Scientist: How does a helical binder grip a site where exposed prolines and an isoleucine lie among charged side chains and open backbone? The target is ureidoglycolate hydrolase from an Acidimicrobiaceae bacterium.

Target sequence: MKLIAEPLTTDGFTPFGQVITAPNTYGRQTFTGSLAHADRPPVLSTTHTPARQAPFIIDRLERHPHSSQTFLPLDVGRWLIVAATAADSSQVRAFIADGMTGVTIGRGIWHGSLTALDRDASFAVMMWKNDAPDDDEWATITPLTIEVPPAT

Starting binder: SEEEEIHEKALANAQDMLERLKAFRKRTKKEVKKARKAGSKALKQYQEALKGVEEDIEDQKEEVERQKELLAAVRAAN

A model of the two together, with the target as the first chain:
């Protein structure tokens, strides 16, 4: 089964969470629509990850049943977001985002691993967790090949 | 086969990532030694970075094994 990653759009991502855009006009924009948690402590972290090379073959997804998860680029080229509303390869969509765009993945939404494209990247990550075994769940899916169009 | 070639490339990419992480660990270990000898306030930061990359290496080793299994399954089906 093959999937070609598509450009991230607000409308396309709505089933999975909320897109966080950098404002290009004066003022404040608020992105709270998909933030959700059970009564667990907030964790804000930063991470540095090496770039990965397509094609990607995935056979499992992760979800956080007690928290949404927010990814904000700090120093990022393109990056890949893999999301599904069910643990089924036919429900998986793959999105390419630029380094000025973040997302919140909704509580309980299945997703792939954080994946930097083109160059090494740094992200801020916000979620609620307490390191209990039920902070995350894993599911096996029929192997899915994800192809990424070259940068334009 | 095209499917086999795609899986071979994915495995090679995963192995390359593991080698890049190992190279980063080697550099971080040198920075820890340097910071320790100098009595640098950055020592704790480098120790935390080293712990992070060790975890990433273990995760990537598991990913390499998954990619090997996926490639083996494709070869067995052909």
């Amino acid at each position: 089964m093959k999937l070609i990653a598509e450009p991230l759009t607000t409308d396309g991502f709505t089933p999975f969470g909320q897109v966080i855009t950098a404002p290009n006009t004066y003022g404040r924009q608020t992105f709270t629509g998909s933030l959700a948690h059970a009564d667990r402590p907030p964790v804000l972290s930063t991470t540095h990850t090496p770039a990965r090379q397509a094609p990607f073959i995935i056979d499992r997804l992760e979800r956080h049943p007690h928290s949404s998860q927010t990814f904000l680029p700090l120093d990022v080229g393109r990056w890949l977001i893999v999301a599904a509303t069910a643990a089924d390869s036919s429900q998986v969509r793959a999105f390419i985002a630029d380094g000025m765009t973040g997302v919140t993945i909704g509580r309980g939404i299945w997703h792939g691993s954080l994946t930097a494209l083109d160059r090494d990247a740094s992200f801020a990550v916000m979620m609620w967790k307490n390191d209990a075994p039920d902070d995350d769940e894993w599911a096996t899916i029929t192997p899915l090949t994800i192809e990424v169009p070259p940068a334009t | 086969s095209e499917e086999e070639e795609i899986h071979e490339k994915a495995l090679a990419n995963a192995q390359d990532m593991l080698e890049r992480l190992k190279a980063f660990r080697k550099r971080t270990k040198k920075e820890v030694k340097k910071a320790r000898k100098a009595g640098s306030k950055a020592l704790k930061q480098y120790q935390e970075a080293l712990k992070g990359v060790e975890e990433d290496i273990e995760d990537q080793k598991e990913e390499v094994e998954r990619q090997k299994e996926l490639l083996a399954a494709v070869r067995a089906a052909n």

Colleague: It has to cover nonpolar surface while finding partners for the polar groups it buries. All the structures here are modeled, so every effect on binding is a prediction.

Scientist: The first candidate combines K9D and Q60L. On the binder's first helix, Lys9 rests against target Pro55; on its second, Gln60 hydrogen-bonds to target Arg52.

Colleague: That is a large predicted loss, with no reliable placement of the binder. Aspartate offers less nonpolar surface and leucine's side chain cannot hydrogen-bond, so either could be responsible.

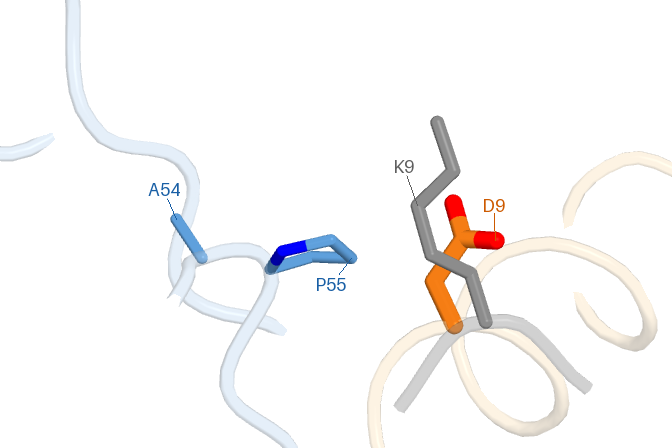
K9D overlaid on the earlier pose near target Ala54 and Pro55, with the old side chain gray, the new orange and target residues blue. In every panel, a dashed line is a polar contact in that particular model; the description keeps to bonds found in a majority of the models.

Scientist: What about Q60L with I6P? Binder Ile6 also lies against target Pro55.

Colleague: Predicted binding again falls sharply, and the pose is uncertain. Proline may disrupt the first helix, but Q60L is shared with the previous candidate and could explain both.

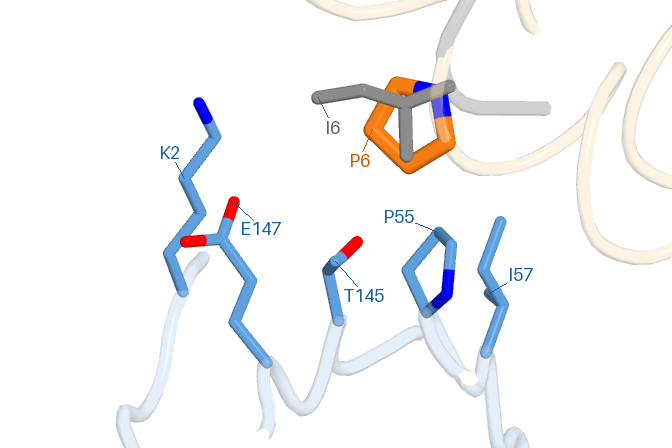
I6P overlaid on the earlier pose near target Pro55, Ile57 and Thr145.

Scientist: Take H7V with Q60E. Binder His7 contacts target Ile57, and Gln60 has its bond to target Arg52.

Colleague: The pair is predicted to diminish binding. Val7 still meets Ile57, and salt bridges join binder Glu60 to target Arg52 and binder Arg66 to target Asp59. However, binder Gln67 loses its hydrogen bond to the Ile57 backbone, which may outweigh them.

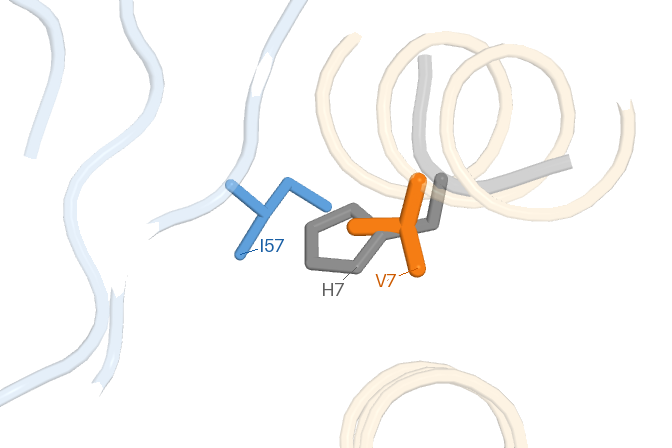
H7V beside target Ile57.

Scientist: And R66Y? Binder Arg66, on the second helix, sits near target Arg60, another positive charge.

Colleague: A large predicted loss follows, with no dependable pose. Removing a repulsion does not account for that; perhaps tyrosine's rigid ring fits this charged patch poorly.

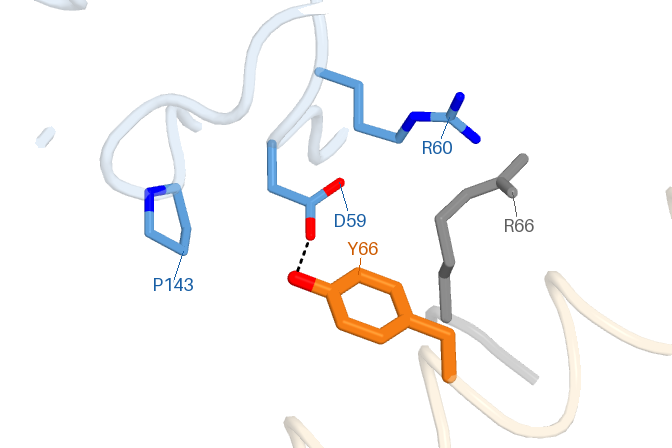
R66Y near target Asp59, Arg60 and Pro143.

Scientist: Next come A10R and E63K. Binder Ala10 sits against target Ile57, which binder Glu63 only grazes.

Colleague: These are predicted to diminish binding greatly, and no convincing pose emerges. Arginine may crowd a snug nonpolar contact, though the charge reversal could also matter.

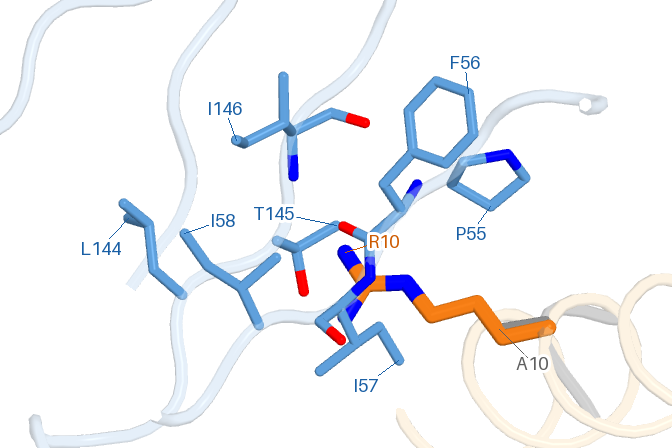
A10R overlaid on the earlier pose near target Pro55, Phe56 and Ile57.

Scientist: What does H7Y do at the binder histidine touching target Ile57?

Colleague: It is predicted to boost binding, and this candidate becomes the template. Tyr7 keeps the contact, and its larger ring plausibly covers the isoleucine better. The gain comes even though binder Glu2 loses a salt bridge to target Lys2 and binder Leu70 leaves Ile57.

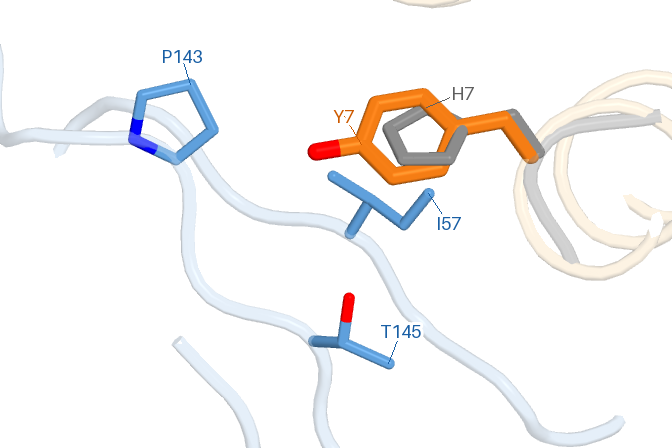
H7Y near target Ile57, Pro143 and Thr145.

Scientist: Consider L21F, where the binder's leucine leans on target Pro50.

Colleague: Predicted binding is essentially unchanged, so the template keeps leucine. Phenylalanine meets the same proline, suggesting either nonpolar side chain serves.

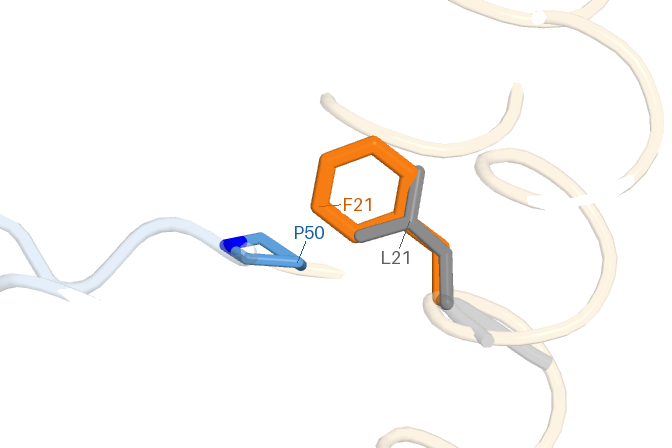
L21F beside target Pro50.

Scientist: How about Y7F with L70G? Binder Tyr7 covers target Ile57, while Leu70 rests on target Asp59 and Pro143.

Colleague: The predicted loss is large. Phe7 stays on Ile57 and binder Ile6 reaches target Thr145, but Gly70 has no lasting contact and binder Gln67 loses its backbone bond. Glycine removes packing and can loosen a helix, so the missing tyrosine hydroxyl cannot be singled out.

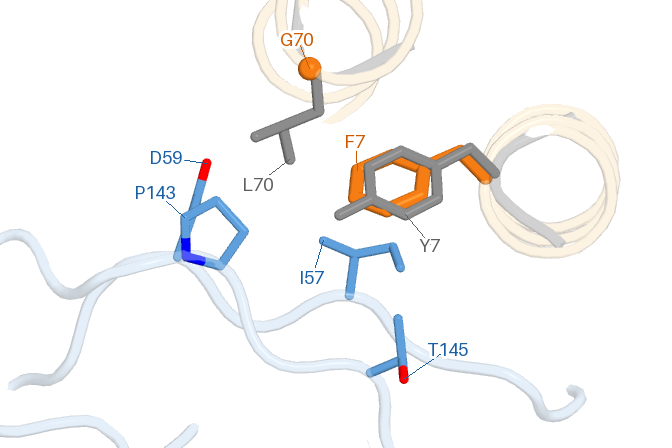
Y7F and L70G near target Ile57, Asp59, Pro143 and Thr145.

Scientist: Suppose Y7R alone replaces that ring on target Ile57.

Colleague: It is predicted to diminish binding. Arg7 forms a salt bridge with target Asp59 and the binder shifts. It gains contacts at target His48 and Pro50, but Ile6 leaves target Pro55, and Asn13 trades its backbone bond at target Gln53 for one at Pro55. The charge pair apparently fails to repay the lost ring packing.

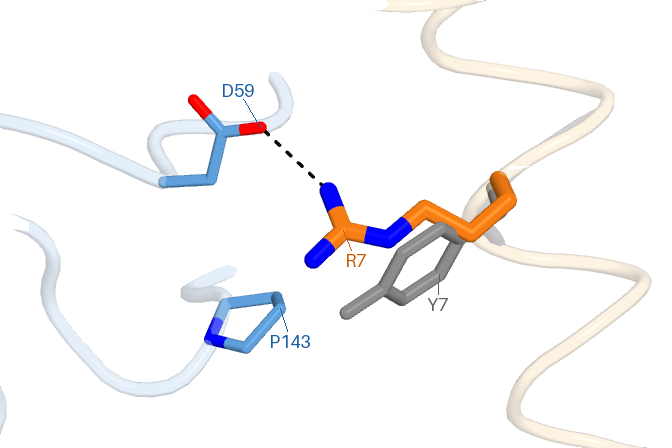
Y7R near target Asp59 and Pro143, with the old binder overlaid on the new pose.

Scientist: Now R20M. Binder Arg20 hydrogen-bonds to the backbone of target Ala51 and pairs with target Asp120.

Colleague: This gives a predicted loss. Met20 settles against target Pro50 and binder Arg66 pairs with target Asp59, but methionine cannot replace arginine's polar bonds, which probably matter more.

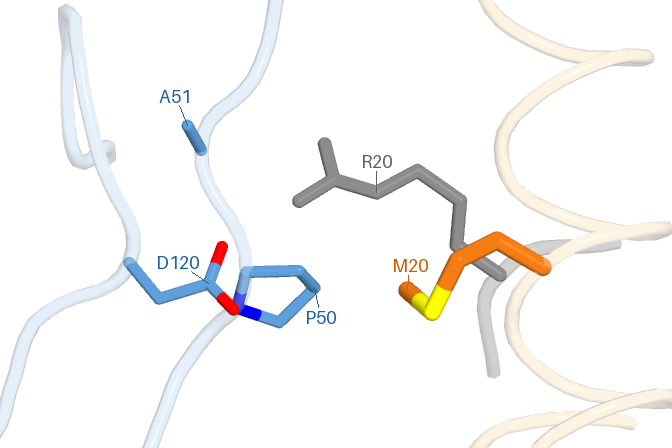
R20M near target Pro50, Ala51 and Asp120.

Scientist: What of Y7L, again at the binder tyrosine over target Ile57?

Colleague: The result is a large predicted loss. Leu7 still touches Ile57 and the first helix picks up contacts, but binder Gln67 loses its backbone bond and Leu70 leaves target Asp59. Tyrosine's shape may help seat the second helix in a way that hydrophobicity alone does not.

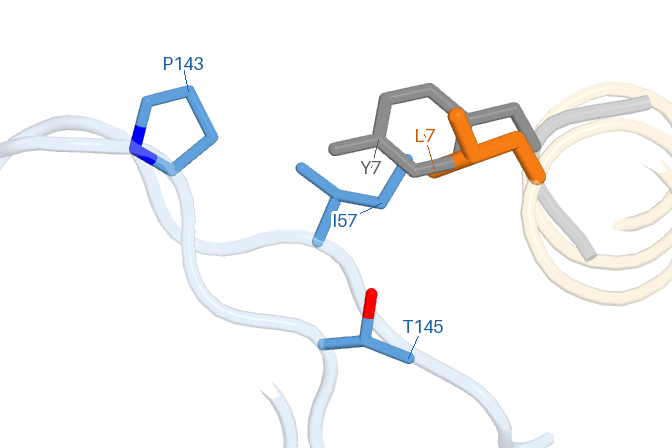
Y7L near target Ile57, Pro143 and Thr145.

Scientist: Take N13R with M17W. Binder Asn13 hydrogen-bonds to the backbone of target Gln53 and Ala54, and Met17 lies on target Pro50 and Arg52.

Colleague: Together they are predicted to diminish binding severely, leaving no trustworthy pose. Arginine may be too long to reproduce those bonds, or tryptophan too bulky for this loop.

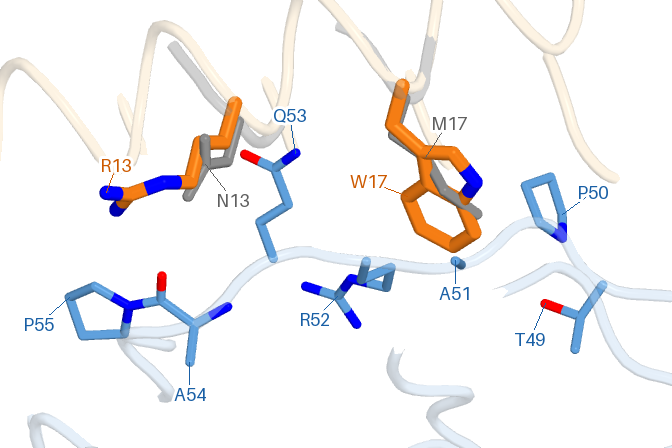
N13R and M17W beside the target stretch from Thr49 to Pro55.

Scientist: And D16K with M17Y? Binder Asp16 has no stable target contact, while Met17 touches target Pro50 and Arg52.

Colleague: That brings a predicted gain, and both substitutions enter the template. Tyr17 keeps methionine's contacts and adds a hydrogen bond to target Thr49, while Lys16 just brushes target Gln53. Binder Arg20 now packs against Pro50, and Phe24 against Pro50 and target His48. Tyrosine looks the likelier contributor, but neither substitution is tested alone.

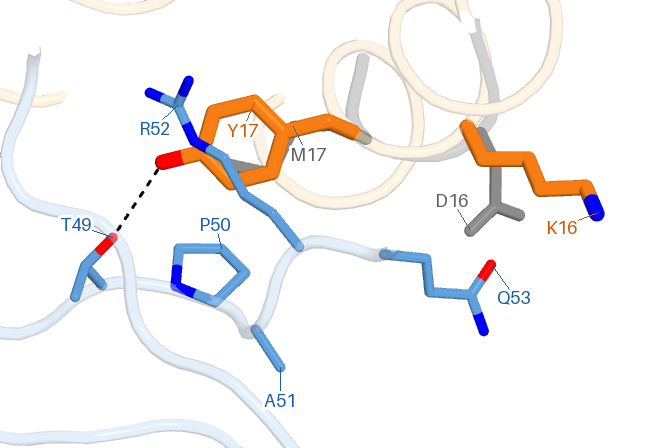
M17Y and D16K near target Thr49, Pro50, Arg52 and Gln53.

Scientist: Next are F24A and E54K. Binder Phe24 has those contacts with target His48 and Pro50; binder Glu54 has no regular partner on the target.

Colleague: Predicted binding holds about level, and the template stays. Neither new residue keeps a target contact, so Phe24's packing seems dispensable, unless the lysine compensates.

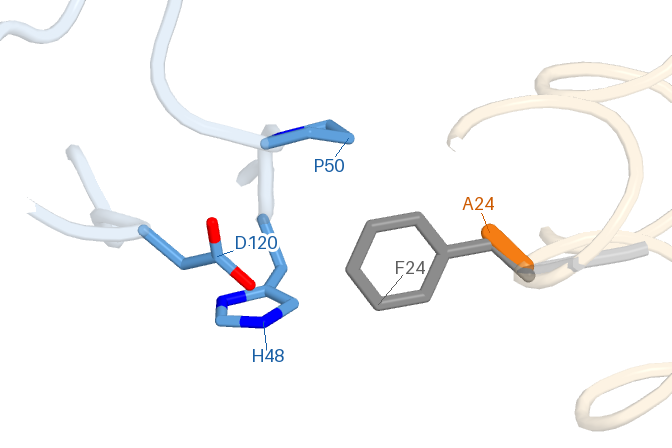
F24A near target His48, Pro50 and Asp120.

Scientist: What about E31K, at a first-helix glutamate with no steady hold on the target?

Colleague: No real change is predicted, and it is not retained. Lysine also makes no lasting contact, so the charge here probably matters little.

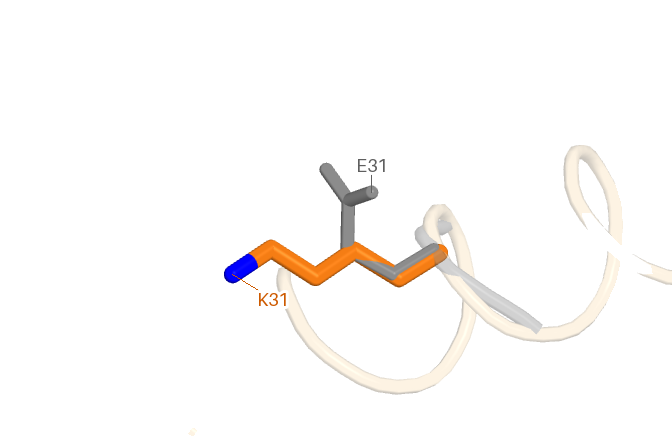
E31K, with no target residue close enough to draw.

Scientist: Then I6S, at the binder isoleucine against target Pro55?

Colleague: It is neutral in the predictions, and the template keeps isoleucine. Serine only skims target Pro55, Ile57, Thr145 and Glu147, suggesting that this position needs little bulk.

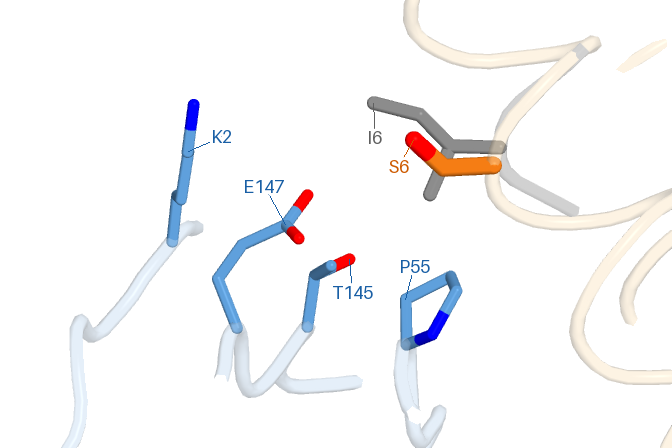
I6S near target Lys2, Pro55, Thr145 and Glu147.

Scientist: Consider A10W with L70K. Binder Ala10 contacts target Ile57, and Leu70 contacts target Asp59 and Pro143.

Colleague: The combination is a predicted loss. Trp10 remains on Ile57, and salt bridges link binder Lys70 to Asp59 and binder Glu63 to target Arg60. Yet Gln67's backbone bond goes, along with Asn13's packing on target Gln53 and Phe24's on target Pro50. Tryptophan may wedge the surfaces apart, or leucine's packing may be missed.

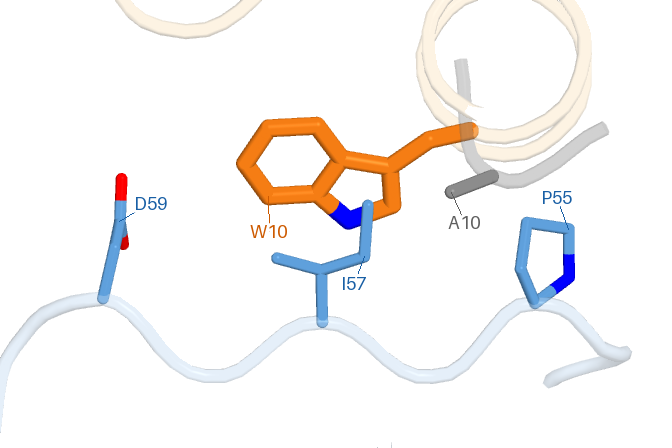
A10W near target Pro55, Ile57 and Asp59.

Scientist: And E5R with E31K? Neither binder glutamate steadily touches the target.

Colleague: Predicted binding stays about the same, as does the template. Both replacements also lack stable target contacts, which likely explains it.

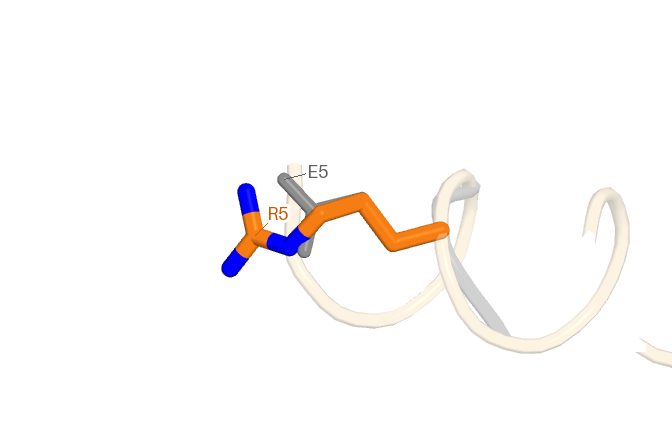
E5R, with no target residue near enough to show.

Scientist: Which design comes out best?

Colleague: The template carrying H7Y, D16K and M17Y. It shows a large predicted gain over the start, with a confidently modeled interface.

Final binder: SEEEEIYEKALANAQKYLERLKAFRKRTKKEVKKARKAGSKALKQYQEALKGVEEDIEDQKEEVERQKELLAAVRAAN

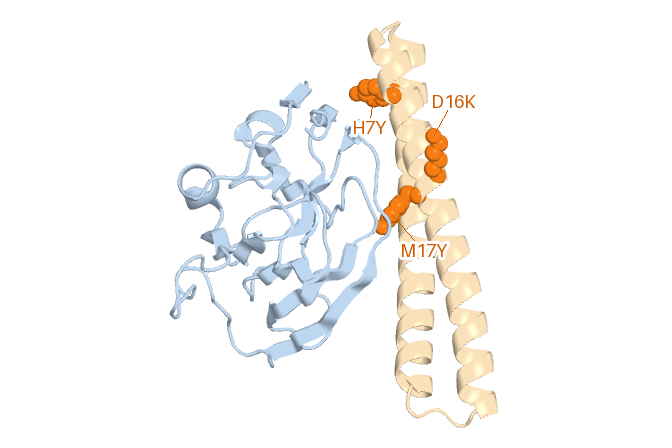
The final complex, with the target pale blue, the binder pale orange and side chains differing from the start as orange spheres.

Scientist: So what does this target want from a binder?

Colleague: The predictions favor tyrosine at binder position 7, over target Ile57, and tyrosine at 17, covering target Pro50 and Arg52 while bonding to Thr49, though the latter is assessed only alongside Lys16. They favor arginine at 20, facing target Asp120, and retaining Arg66 despite the neighboring like charge. Binder Asn13 and Gln67 supply amides for the target's backbone, and every candidate seen to drop Gln67's bond shows a predicted loss. A small Ala10 and a nonpolar Leu70 also look worth keeping, although that evidence comes from paired substitutions.

Binder position 21 accepts leucine or phenylalanine, 6 and apparently 24 tolerate smaller residues, and charge reversals at 5 and 31 do little. The predictions argue against leucine or arginine at 7, and more tentatively against leucine at 60, bulk at 10, and proline or glycine within the helices. Above all, they discourage giving up packing or backbone hydrogen bonds for a new salt bridge.